Changing a nanobody at the surface of a putative uroporphyrin-III C-methyltransferase

The surface covered by the binder consisted of a strand with its adjoining loops and a neighbouring helical stretch, where charged side chains lay among small nonpolar patches. It belonged to a putative uroporphyrin-III C-methyltransferase from Gammaproteobacteria, and the binder was a 116-residue nanobody. All structures and changes in binding described here were computed, and none was measured.

Target sequence: MIVCKRVYEDKDGYNEGYRVLVDKLWPRGVKKADFHYDEWNKAVAPSTELRKWFHETEDFAEFTQRYNKELEASPENWQSLLAIAKEKSLVLLYSGKDEQHNNAVVLKNFLEHRLSEIK

Starting nanobody: EVQLVESGGGLVQAGGSLRLFCAASGFTVSSSIMAWLRQAPGKRREWVALILRDGSTYYADSVKDRFTISRDNAKNTVSLQMNSLKPEDTAIYFCARRADGEPLLWGQGTQVTVSS

Numbering runs sequentially along each chain and follows no antibody scheme. Every change was made in the binder, on the best design so far, called the parent sequence.

Round 1 changed Pro103 to Gly in CDR3, where the proline had no lasting contact with the target. The predicted affinity was conserved, and the parent sequence stayed. The glycine only grazed target Ala43, so it probably had little to contribute.

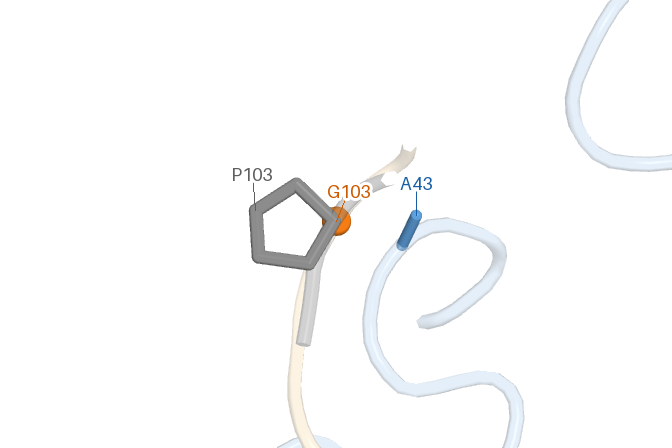
Pro103 to Gly near target Ala43, with the old side chain gray, the new one orange and target residues blue, as in all close-ups. Each close-up shows one of several predicted models, with close polar atoms joined by dashes; the text follows the consensus of the predictions, so the two can differ.

Round 2 combined Tyr58 to Thr, Arg98 to Leu and Gly101 to Ser. The CDR2 tyrosine had rested on target Ala83, Ile84 and Glu87. In CDR3, the arginine had a salt bridge to target Glu39 and a hydrogen bond to Asn41, while the glycine brushed Trp40 and Lys42. With these changes, binding was expected to weaken greatly. No reliable complex emerged, leaving the cause open.

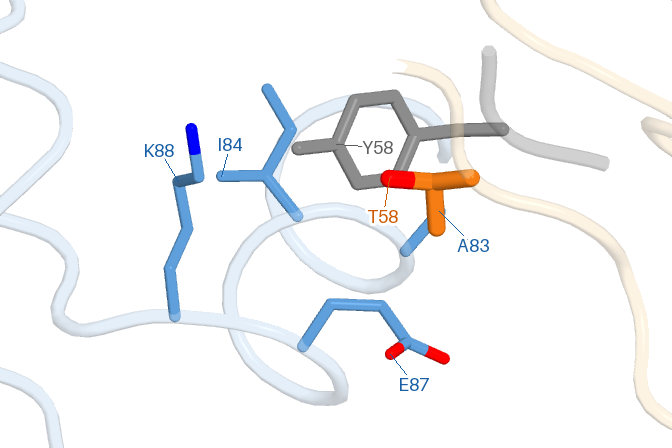
Tyr58 to Thr, with target Ala83, Ile84, Glu87 and Lys88.

Round 3 changed Arg98 to Pro, replacing the partner of target Glu39 and Asn41. The variant seemed, by prediction, to bind about as strongly as the parent sequence, which was retained. Proline made no persistent contact, and hydrogen bonds from binder Arg44 to target Ala73 and from binder Asp100 to target Tyr37 vanished. The arginine's salt bridge was apparently dispensable, perhaps because exposed charges interact nearly as well with water.

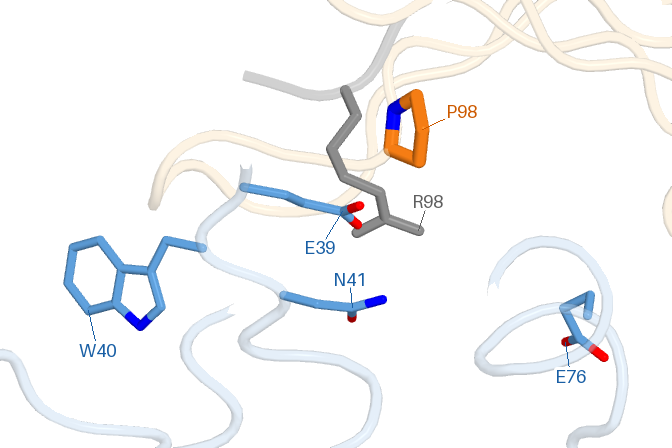
Arg98 to Pro, with target Glu39, Trp40, Asn41 and Glu76.

Round 4 brought Leu50 to Val, Leu52 to Phe and Asp100 to Glu. In CDR2, Leu50 had lain against target Ser80 and Ile84, and Leu52 against Tyr18. Asp100 had hydrogen-bonded to target Tyr37 and touched Trp40. Together the changes severely compromised the predicted affinity. The binder could not be placed with confidence. All three altered side-chain size, so a poorer fit was plausible.

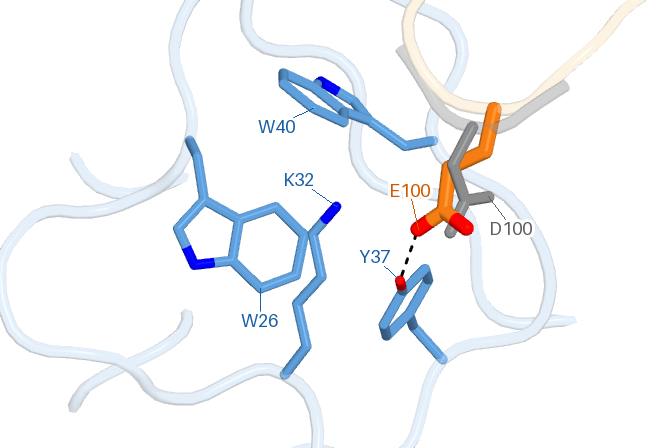
Asp100 to Glu, with target Trp26, Lys32, Tyr37 and Trp40.

Round 5 changed Asp54 to Lys, Arg98 to Gln and Ala99 to Asp. Asp54 had no regular partner, Arg98 had engaged target Glu39 and Asn41, and Ala99 had skimmed Trp40. Binding was expected to strengthen, and this became the parent sequence. Gln98 hydrogen-bonded to target Glu39 and Ser80, linking strand and helix, as an amide able to donate and accept hydrogen bonds can. Lys54 stayed free and Asp99 hardly met Trp40. Elsewhere, binder Arg45 gained a salt bridge to target Glu76 and the Gly101 backbone bonded to target Lys42, while Leu50 left target Ile84. CDR3 may have settled better, though no single change could be credited.

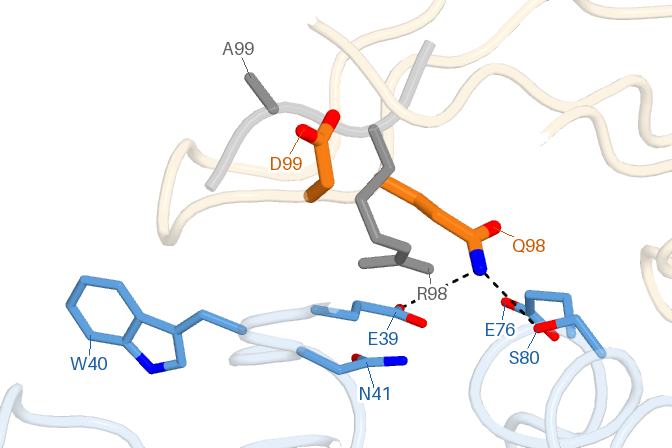
Arg98 to Gln and Ala99 to Asp, with target Glu39, Trp40, Asn41, Glu76 and Ser80.

Round 6 applied Tyr58 to Ser, Gln98 to Ile and Asp99 to Ala. The tyrosine had covered target Ala83, Ile84 and Glu87, the glutamine had bonded to Glu39 and Ser80, and the aspartate had grazed Trp40. The modelled variant bound far less strongly than the parent sequence. It had no trustworthy pose. Serine offers little nonpolar surface and an isoleucine side chain cannot hydrogen-bond, so either might have mattered.

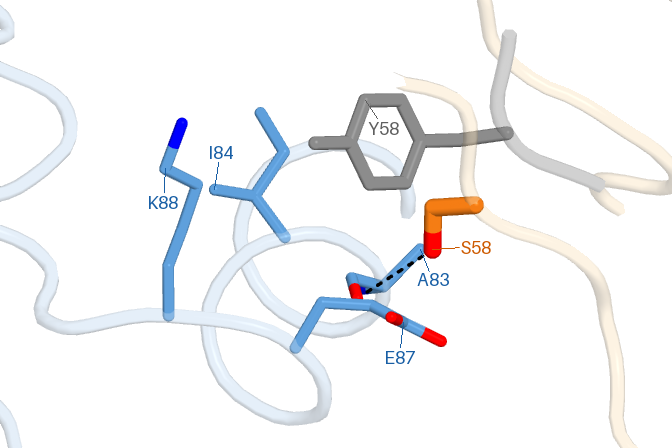
Tyr58 to Ser, with target Ala83, Ile84, Glu87 and Lys88.

Round 7 changed only Leu52 to Met, at the contact with target Tyr18. The computed affinity fell sharply, and the change was dropped. Methionine still lay on Tyr18, but the salt bridge from binder Arg45 to target Glu76 disappeared. The local contacts did not explain so large a loss.

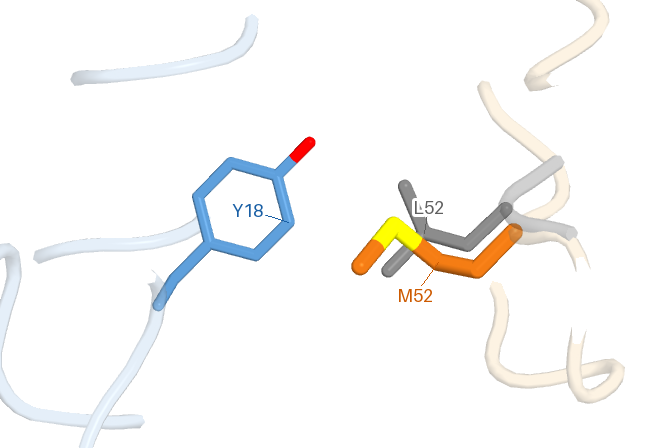
Leu52 to Met, with target Tyr18.

Round 8 joined Ser31 to Asp, Gln98 to Pro and Asp99 to Ala. Ser31, in CDR1, had no stable contact, Gln98 had bridged target Glu39 and Ser80, and Asp99 had brushed Trp40. Binding was predicted to weaken greatly. Neither Asp31 nor Pro98 held the target, Ala99 only skimmed target Glu39 through Lys42, and the bond from binder Gly101 to Lys42 was lost. This suggested that the CDR3 arrangement gained in round 5 had come undone.

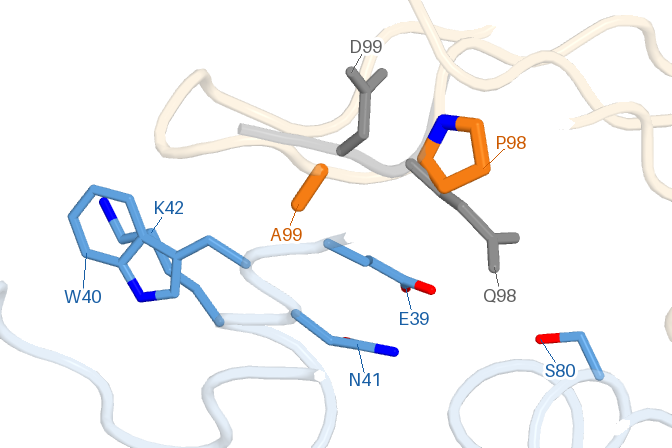
Gln98 to Pro and Asp99 to Ala, with target Glu39, Trp40, Asn41, Lys42 and Ser80.

Round 9 changed Arg53 to Lys in CDR2, where the arginine had hydrogen-bonded to the backbone of target Asp38. The variant appeared in the model to bind about as well as the parent sequence and was not adopted. Lysine kept the charge but found no steady partner, implying that this bond added little.

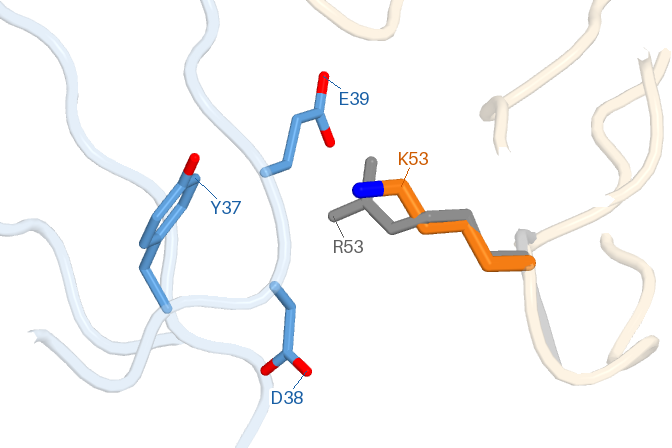
Arg53 to Lys, with target Tyr37, Asp38 and Glu39.

Round 10 introduced Leu52 to Tyr, Tyr59 to Glu and Gly101 to Asn. Leu52 had rested on target Tyr18, Tyr59 had just reached Ala83, and the Gly101 backbone had bonded to Trp40 and Lys42. The predicted affinity was badly compromised. No dependable pose was found. A side chain at 101 might have hindered the close backbone approach, though the other changes were equally suspect.

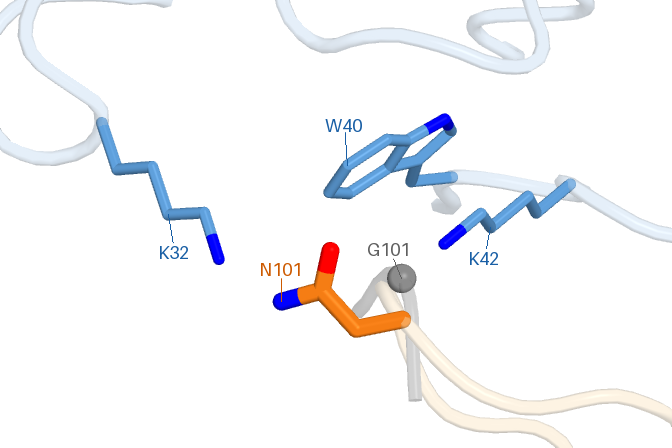
Gly101 to Asn, with target Lys32, Trp40 and Lys42.

Round 11 changed Leu52 to Lys, Tyr59 to Met and Asp99 to Ala. The leucine had leaned on target Tyr18, while the other two had lightly touched Ala83 and Trp40, respectively. Binding was expected to become much weaker. The pose was again uncertain, although a lysine at 52 could have been repelled by nearby target Lys88.

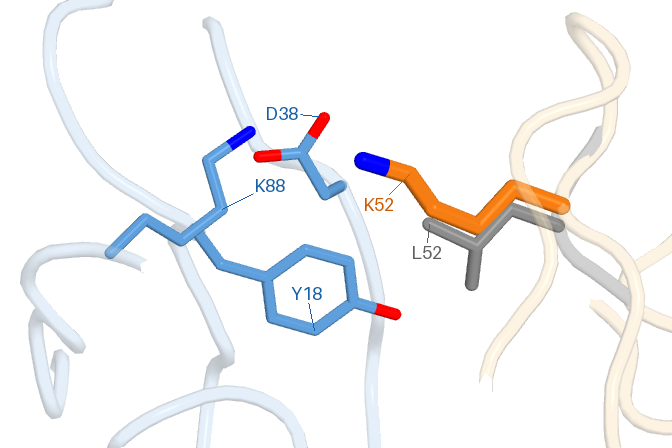
Leu52 to Lys, with target Tyr18, Asp38 and Lys88.

Round 12 revisited Pro103 to Gly, with the proline still lacking a regular contact. Predicted binding was about as strong as that of the parent sequence, which stayed. Glycine brushed target Lys42, and binder Arg45 lost its salt bridge to target Glu76. That bridge therefore seemed inessential, and a poor explanation for round 7.

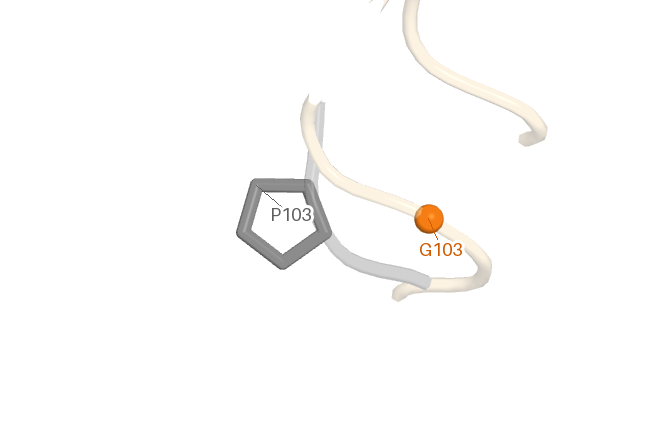
Pro103 to Gly, with no target residue near enough to be drawn.

Round 13 combined Ile33 to Val, Tyr58 to Val and Pro103 to Gly. Ile33, in CDR1, had pressed on target Glu39, Tyr58 had covered Ala83, Ile84 and Glu87, and Pro103 had been free. The computed affinity improved, and all three were carried forward. Val33 kept its contact, Val58 retained Ala83 and Ile84, and Gly103 grazed target Lys42 and Ala43. Binder Gln98 and Asp99 now lay against target Glu39, although Asp100 lost its bond to target Tyr37. Smaller side chains may have allowed closer seating. Valine also offered a wholly nonpolar side chain to the helix, unlike the threonine and serine tried earlier.

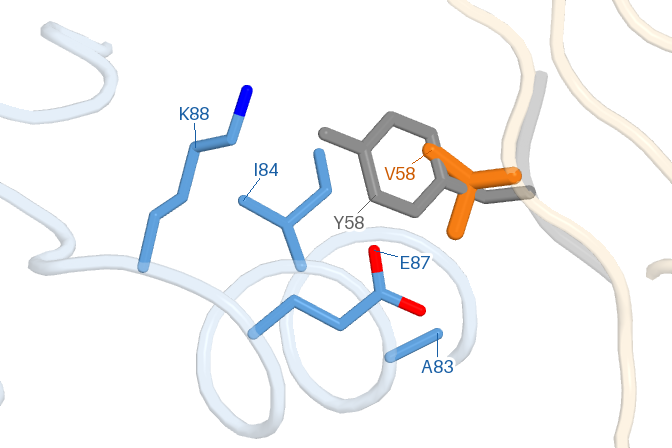
Tyr58 to Val, with target Ala83, Ile84, Glu87 and Lys88.

Round 14 tried Leu52 to Met again, with the leucine still against target Tyr18. Binding was predicted to strengthen, making this the parent sequence. Methionine now reached target Ile84 as well as Tyr18. The same change had fared very badly in round 7, so its value depended on context. Possibly the smaller residue at 58 had opened room beside Ile84 for this long, flexible side chain.

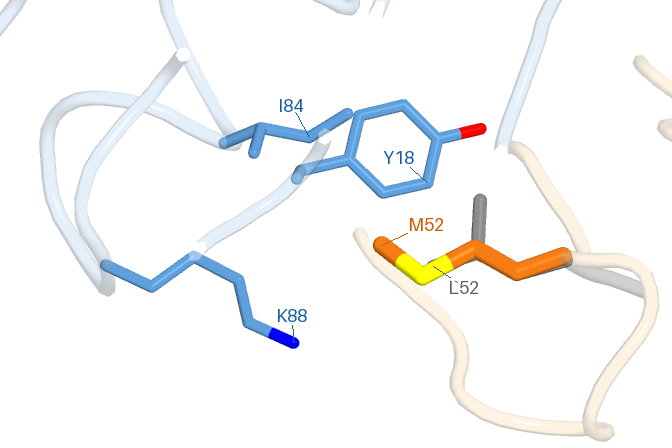
Leu52 to Met, with target Tyr18, Ile84 and Lys88.

Round 15 applied Ser31 to Asp, Val33 to Ile and Met52 to Arg. Ser31 had been free, Val33 had touched target Glu39, and Met52 had spanned Tyr18 and Ile84. The modelled variant bound far more weakly than the parent sequence. Asp31 found no partner and Ile33 kept Glu39. Arg52 held Tyr18 but gave up Ile84 and sat close to target Lys88, making charge repulsion a likely contributor. Binder Arg53, Lys64 and Asp99 also lost their respective contacts with the target's Tyr37 backbone, Glu87 and Glu39.

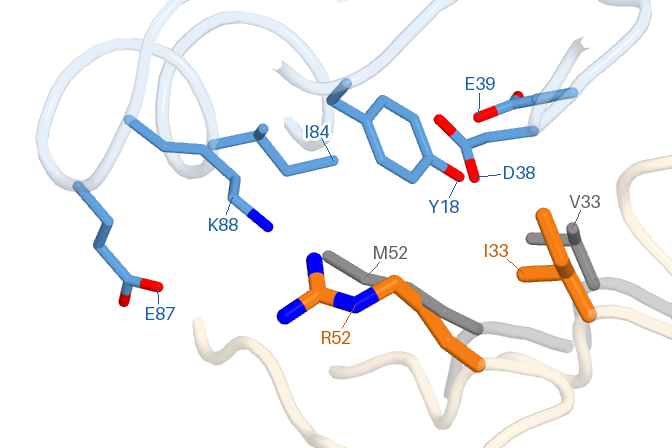
Met52 to Arg and Val33 to Ile, with target Tyr18, Asp38, Glu39, Ile84, Glu87 and Lys88.

Round 16 changed Met52 to Tyr, Asp99 to Asn and Leu104 to Lys. Met52 had lain on target Tyr18 and Ile84, Asp99 on Glu39, and Leu104 had skimmed Ala43, Glu76 and Asn77. The predicted affinity dropped steeply. No convincing complex formed. As in rounds 4 and 10, a rigid ring at 52 may have fitted poorly, but it was never tested alone.

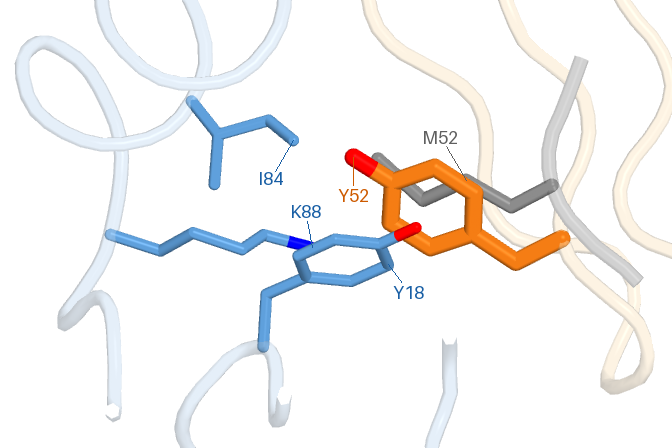
Met52 to Tyr, with target Tyr18, Ile84 and Lys88.

Round 17 changed Gln98 to Arg, replacing the amide bonded to target Glu39 and Ser80. Binding was expected to weaken, and the parent sequence was kept. Arginine formed a salt bridge with Glu39, touched Asn41 and hydrogen-bonded to Ser80 and the Glu76 backbone, but binder Asp100 lost a salt bridge to target Lys32. The longer side chain may have gained its contacts at the expense of the rest of CDR3.

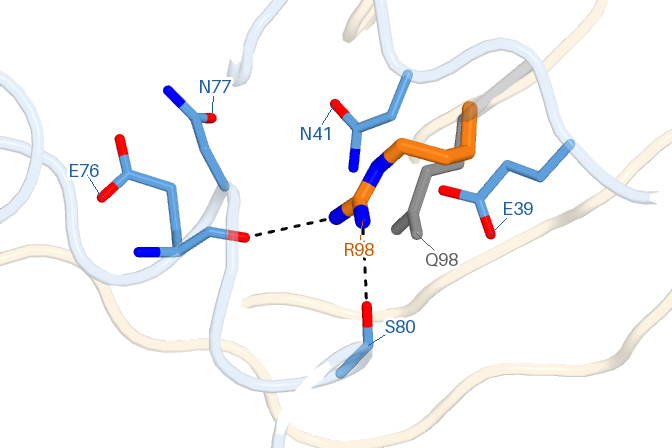
Gln98 to Arg, with target Glu39, Asn41, Glu76, Asn77 and Ser80.

The best design came from round 14 and carried Val33, Met52, Lys54, Val58, Gln98, Asp99 and Gly103. It was predicted to bind far better than the starting nanobody, with a confidently modelled interface.

Final nanobody: EVQLVESGGGLVQAGGSLRLFCAASGFTVSSSVMAWLRQAPGKRREWVALIMRKGSTVYADSVKDRFTISRDNAKNTVSLQMNSLKPEDTAIYFCARQDDGEGLLWGQGTQVTVSS

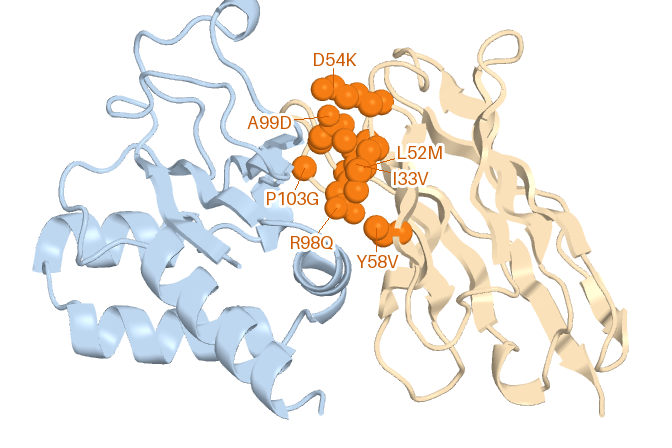
The final complex, with the target pale blue, the binder pale orange and side chains differing from the start as orange spheres.

For this target, the predictions favored compact or flexible nonpolar side chains around its Tyr18 and Ile84, supplied by binder Met52 when Val58 was present. Along the target strand they favored Gln98 linking Glu39 to Ser80, with Val33 and Asp99 also against Glu39. Binder Asp100 paired with target Lys32, and the Gly101 backbone bonded to Lys42. The framework, never varied, held the helical face: Trp47 lay on target Gln79, Ser80 and Ala83, Leu37 on Glu76 and Arg44 on Pro75, while Asp61 and Lys64 paired with Lys86 and Glu87. Binder positions 53 and 103 tolerated the changes tried.

The predictions disfavored a return to arginine at 98. They also argued against rings or positive charges at 52, small polar residues at 58, and replacing Asp99 or Gly101, although that evidence came only from combined changes. Overall they favored side chains that fitted together over those that simply made more contacts.